User: What chemical problem does this site on the bacterial transcriptional repressor SdpR pose for a nanobody?

Reply: The largely helical surface mixes acidic side chains with hydrophobic ones and a histidine. A binder has to cover the nonpolar patches while finding partners for the polar groups it takes out of water. Every structure and binding effect discussed here comes from computation, not measurement.

User: Here are the sequences, numbered sequentially rather than by an antibody scheme.

Target: MPFGDTFKALSDPTRREILSLLRQGSMTAGQIVEHFDTTGATISHHLNILRQAGLIEDRKSGKYIYYELNTTVFQEVLSWLQTLMEEQHHEKDQ

Starting nanobody: QVQLQESGGGLVQAGGSLRLSCAASGTVSSTAVMGWYRQAPGKEREFVATISSDGITLYADSVKGRFTISRDNAKNTVYLQMNSLKPEDTAVYYCAVKQRVRGSEDEYYTYWGQGTQVTVSS

Structure prediction before any mutation:
């Protein structure tokens, strides 16, 4: 099962850095922006790309919106990669 | 309004270690993110590592596993432990503090130190 939008979203180093932050816990956009030498608009653009690819979700908690990893999508990618390896392994049965 | 004083730079052979420190004074926010950037001659400044007040860290891929950022919130001081140094790590290292502008939820300002030279000889 190809994941074209997912791999495209992962190709950008800033988006991978955002994912590294979110592995450590959910964060507001403001907390994320503080880790980067760039504008809030640029970070919001990256967050939109990650959300549209399904790699992150947003959740309202009190008056703030928190972003967090969607680990289900990562598990789906990993499962697909494992399927490719199993098919090649079975075909080369020796 | 925030003053940064870096220390710990120097000359070291490849494979060696250095520990950088940066003390922030003035109107440092309790939620400020502190970090390190570096600039080699003829290159643009690049991100090295950041750390939030509650300990969330971010590292550049080129330094993961070799560098460790930490901070002492009581002293408003950030540290960079640099291990397994390579000639490619040669640069001026800048301390940075990014915090919200007073009275704003959407505006941020970054304060920069003057830099400390790290030279890694092969």

What does Leu58 to Tyr do in the binder's CDR2?

Reply: This candidate is predicted to bind far worse. Leu58 rests against the target's Glu17, Leu21 and Phe36, whereas the tyrosine version yields no reliable pose. A rigid ring with a hydroxyl may fit poorly where leucine covers this partly hydrophobic patch. The starting sequence remains the working design.

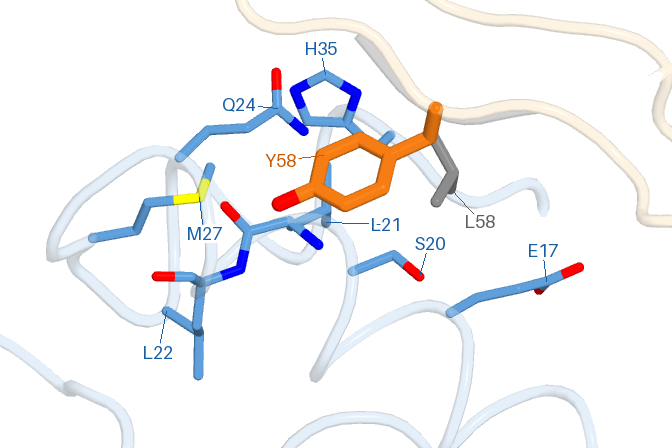
Binder Leu58 to Tyr, overlaid on the earlier pose near target Glu17, Leu21 and His35, with the old side chain gray, the new one orange and target residues blue. Dashes in these pictures mark polar contacts in a single prediction; some don't hold up in repeat predictions, and the text doesn't count them.

User: What about Val33 to Asp in CDR1?

Reply: That is a large predicted loss. The binder's Val33 lies against the target's Glu34 and His35, and with aspartate the complex cannot be placed confidently. Putting a carboxylate beside Glu34 probably causes repulsion while removing nonpolar contact.

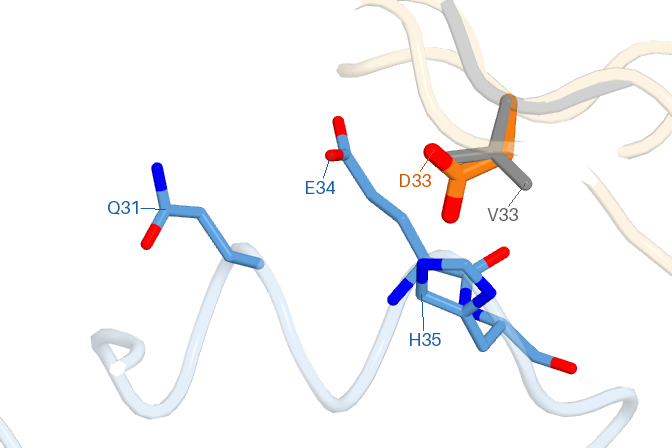
Binder Val33 to Asp, overlaid on the earlier pose beside target Gln31, Glu34 and His35.

User: And Thr50 to Gln with Ile56 to Tyr, both in CDR2?

Reply: The pair is predicted to be very harmful. Thr50 touches and hydrogen-bonds to the target's His35, while Ile56 lies across target Gln24, Met27 and His35. No dependable pose emerges afterward. Both replacements are larger and could crowd the histidine, but their effects cannot be separated.

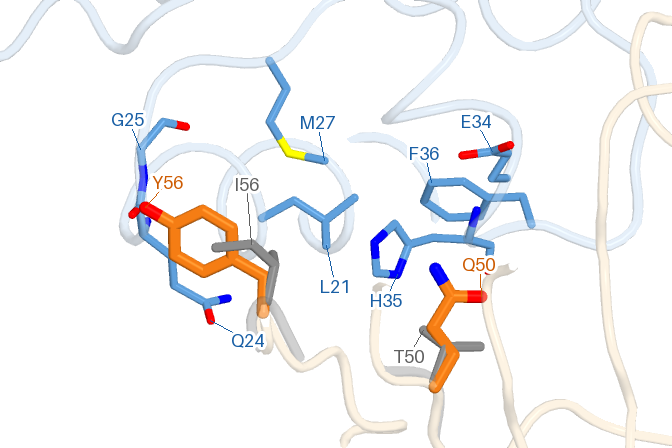
Binder Thr50 to Gln and Ile56 to Tyr, overlaid on the earlier pose near target Gln24, Met27 and His35.

User: How does Thr31 to Ser in CDR1 fare with Tyr108 to Phe in CDR3?

Reply: Together they are predicted to be harmless, with no clear gain. Binder residue 31 only grazes the target's Glu34 in either form. Phe108 keeps the tyrosine's contacts with target Val33 and Glu34 and adds Gly30, so the hydroxyl appears dispensable. Neither substitution is carried forward from this candidate.

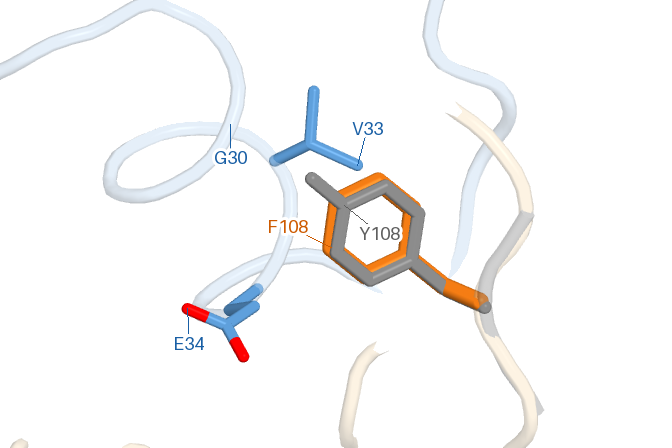
Binder Tyr108 to Phe beside target Gly30, Val33 and Glu34.

User: Suppose Thr50 to Tyr comes with Tyr108 to Ser?

Reply: Predicted binding is much weaker. One substitution puts a bulky ring where threonine bonds to the target's His35, and the other removes the ring covering target Val33 and Glu34. The resulting pose is uncertain, and either crowding or lost surface could be responsible.

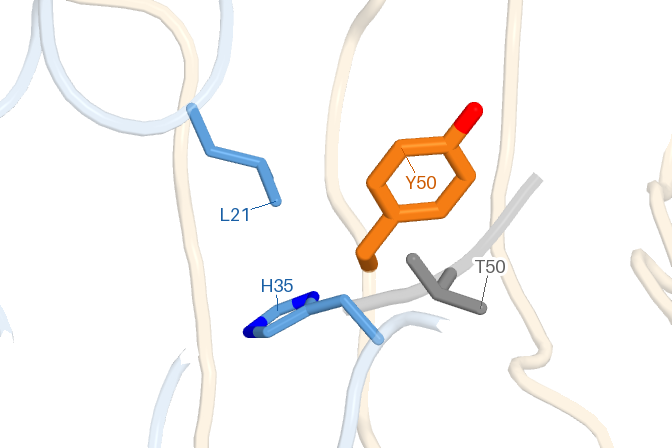
Binder Thr50 to Tyr near target Leu21 and His35.

User: What happens with the binder's Val33 to Thr plus Leu58 to Val?

Reply: This candidate is far inferior by the score and has no trustworthy pose. Threonine keeps valine's shape but brings a hydroxyl to the contact with target Glu34 and His35. Valine at 58 is shorter than leucine and may fall short of target Leu21 and Phe36. Either could contribute.

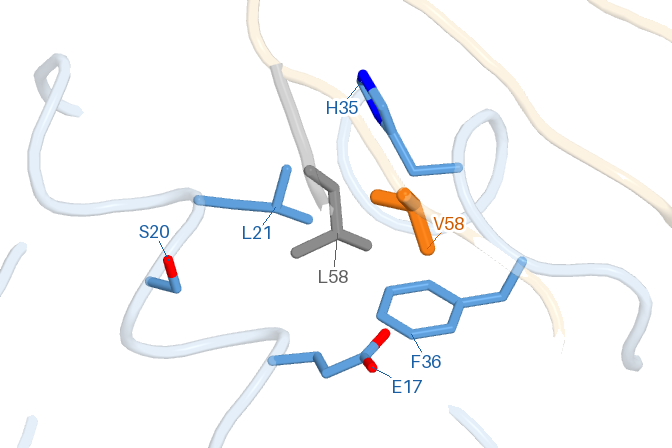
Binder Leu58 to Val near target Glu17, Leu21 and Phe36.

User: And Leu58 to Ile with Arg100 to Lys in CDR3?

Reply: These bring another large predicted loss, with no settled placement. Arg100 only brushes the target's Glu34, and lysine retains its charge. Isoleucine branches closer to the backbone than leucine, which might spoil the fit against target Leu21 and Phe36, although the pairing leaves the cause open.

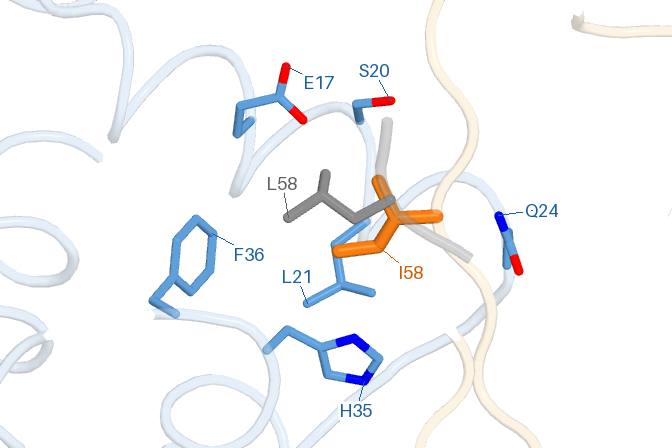
Binder Leu58 to Ile near target Glu17, Leu21 and Phe36.

User: What comes of the binder's Val33 to Ala with Tyr109 to Glu in CDR3?

Reply: The candidate is predicted to bind worse, though the drop is smaller than the preceding losses. Ala33 still touches the target's Glu34 but loses His35, consistent with its shorter reach. Binder residue 109 makes no consistent contact either way, yet its new negative charge could also matter near an acidic surface.

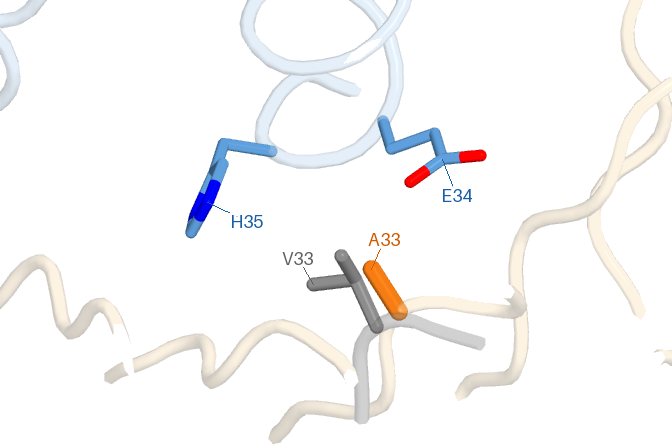
Binder Val33 to Ala beside target Glu34 and His35.

User: How about Ser52 to Gln alone, in CDR2?

Reply: It is predicted to be strongly harmful. Serine makes only glancing contact with the target's His35, yet glutamine leaves no convincing pose. That faint contact does not explain the loss; perhaps space is tight, or serine supports the loop's shape.

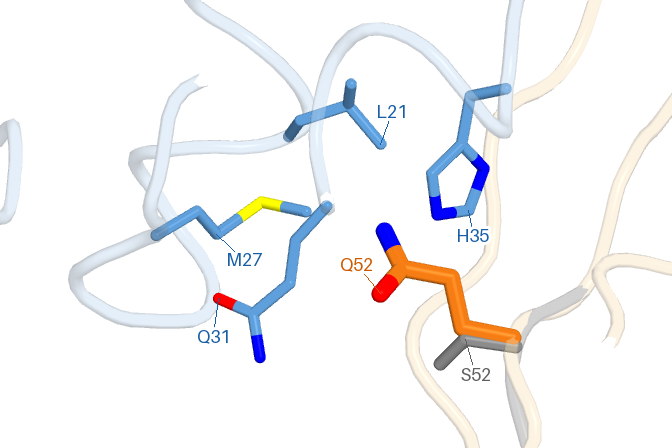
Binder Ser52 to Gln, overlaid on the earlier pose near target Met27, Gln31 and His35.

User: What do Leu58 to Arg and Tyr108 to Trp do?

Reply: The predicted loss is large, and the pose is unreliable. Arginine could in principle pair with the target's Glu17, but it also brings charge to the patch formed by target Leu21 and Phe36. Tryptophan enlarges the ring over target Val33 and Glu34. Neither effect is isolated.

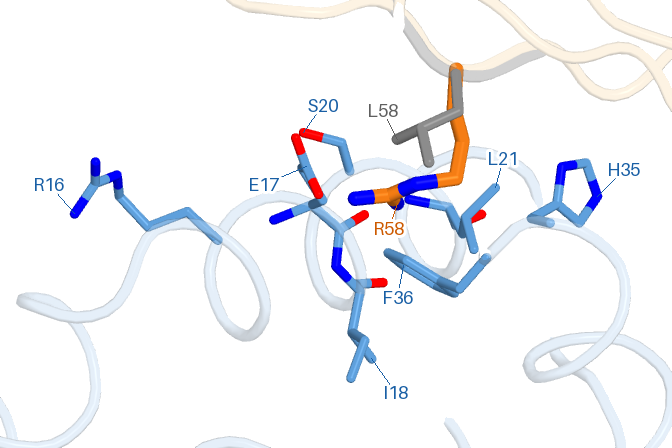
Binder Leu58 to Arg, overlaid on the earlier pose near target Glu17, Leu21 and Phe36.

User: And Ser52 to Met with Ile56 to Thr?

Reply: This combination is predicted to bind much more weakly, without a credible pose. Methionine adds length beside the target's His35, as glutamine does. Threonine offers less hydrophobic surface where Ile56 meets target Gln24, Met27 and His35, so both are plausible causes.

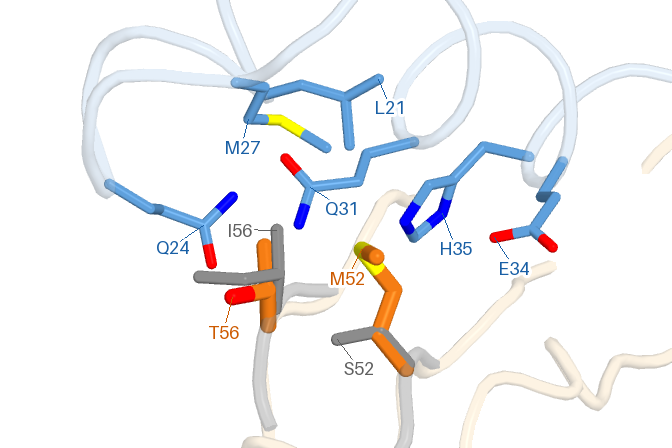
Binder Ser52 to Met and Ile56 to Thr, overlaid on the earlier pose near target Gln24, Met27 and His35.

User: What about Tyr108 to Phe with Thr110 to Lys, both in CDR3?

Reply: This is a predicted gain, and it becomes the working design. Phe108 again covers the target's Gly30, Val33 and Glu34. Thr110 has no steady contact, but Lys110 forms a salt bridge with target Asp37. The binder's Arg100 also gains a backbone hydrogen bond with target Glu34. A positive charge suits this acidic edge, but lysine never appears without the phenylalanine, so the credit belongs to the pair.

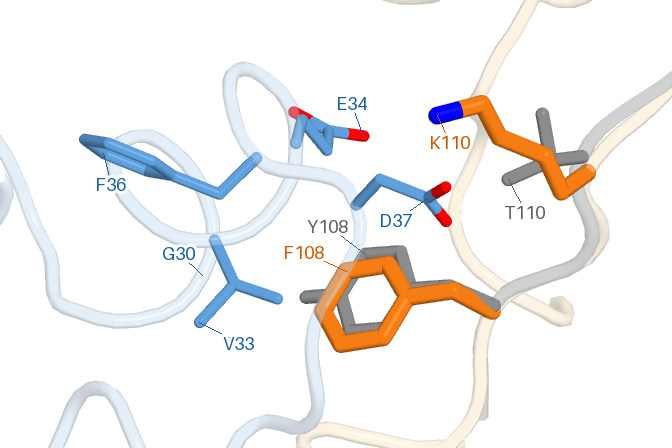
Binder Tyr108 to Phe and Thr110 to Lys near target Gly30, Val33, Glu34 and Asp37.

User: On that design, what follows from Leu58 to Tyr with Phe108 to Thr?

Reply: The candidate is far inferior by the score, and its placement is doubtful. Tyrosine again replaces the leucine against target Glu17, Leu21 and Phe36, a substitution already predicted to be harmful alone. Threonine removes the ring over target Gly30, Val33 and Glu34, though its share of the loss is unknown.

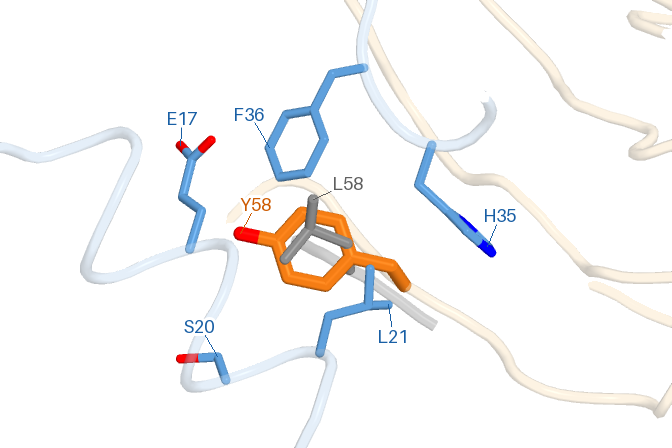
Binder Leu58 to Tyr near target Glu17, Leu21 and Phe36.

User: How do Ile51 to Asp and Ser52 to Arg fare in CDR2?

Reply: They are predicted to bind far worse, and no firm pose results. Both original residues only skim the target's His35. Ile51 usually points into a nanobody's core, where aspartate could disturb the fold, while arginine is another large replacement for Ser52. Both explanations are inferences.

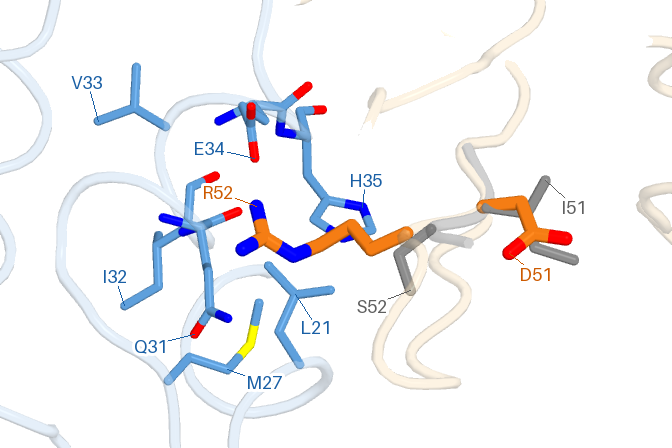
Binder Ile51 to Asp and Ser52 to Arg, overlaid on the earlier pose near target Met27, Glu34 and His35.

User: And Gly103 to Asp in CDR3?

Reply: It is predicted to bind better and joins the working design. Glycine has no stable target contact, and aspartate only just reaches the target's Tyr64. The larger change is at the binder's Glu105, which now hydrogen-bonds to target Thr28 and the backbone of Gly30 and leans on Tyr64. Replacing flexible glycine may favor a loop shape that presents Glu105, making the benefit indirect.

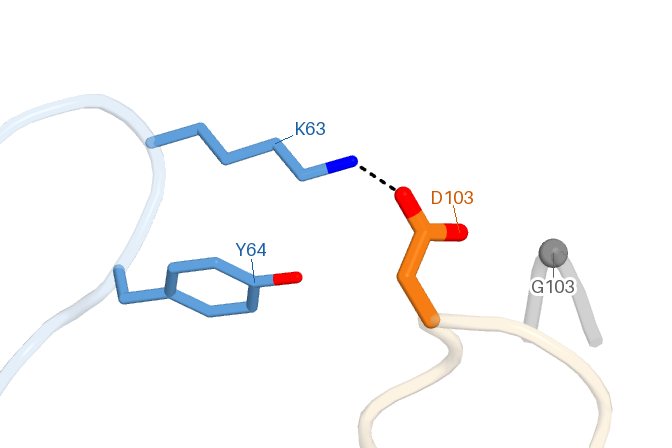
Binder Gly103 to Asp near target Lys63 and Tyr64, with the old binder overlaid on the new pose.

User: What about Ser52 to Tyr with Thr57 to Leu in CDR2?

Reply: The pair is predicted to be very harmful and gives no reliable pose. Tyrosine adds bulk beside the target's His35, and every enlargement of Ser52 tried accompanies a loss. Thr57 makes a backbone hydrogen bond with target Gln24, which leucine could keep in principle unless the loop shifts. Their contributions remain unresolved.

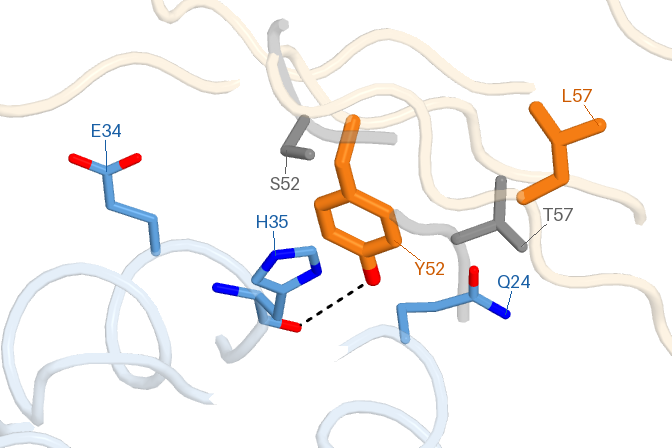
Binder Ser52 to Tyr and Thr57 to Leu near target Gln24, Glu34 and His35.

User: Which design comes out best overall?

Reply: The working design carrying Gly103 to Asp, Tyr108 to Phe and Thr110 to Lys. It is predicted to bind more tightly than the start, with moderate confidence in the modelled interface.

Its sequence: QVQLQESGGGLVQAGGSLRLSCAASGTVSSTAVMGWYRQAPGKEREFVATISSDGITLYADSVKGRFTISRDNAKNTVYLQMNSLKPEDTAVYYCAVKQRVRDSEDEFYKYWGQGTQVTVSS

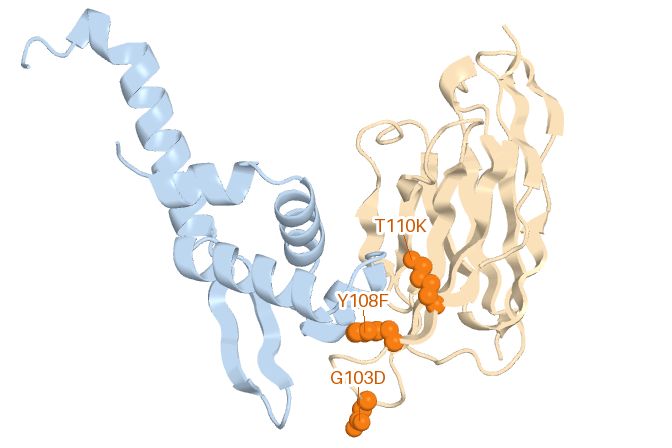
The whole final complex, with the target pale blue, the binder pale orange and the side chains that differ from the start as orange spheres.

User: So what does this target want from a binder?

Reply: The predictions favor keeping the compact CDR1 and CDR2 contacts. That means binder Val33 against target Glu34 and His35, Thr50 bonding to His35, a small Ser52, Ile56 against Gln24 and Met27, Thr57 beside Gln24, and Leu58 over Leu21 and Phe36.

In CDR3 they favor positive side chains along the acidic edge. Binder Lys98 bonds to backbone groups of target Val33, Phe36 and Thr38, Arg100 forms a salt bridge with Glu34, and Lys110 pairs with Asp37, which the framework's Tyr37 also touches. Binder position 108 suits a phenyl ring over target Gly30 and Val33, while Asp103 appears to help Glu105 reach target Thr28 and Tyr64.

The predictions argue against negative charge at binder position 33, a larger residue at 52 and replacing Leu58, especially with tyrosine. Bulk at 50, changes at 56 and small residues at 108 also look risky, though that evidence comes only from paired substitutions.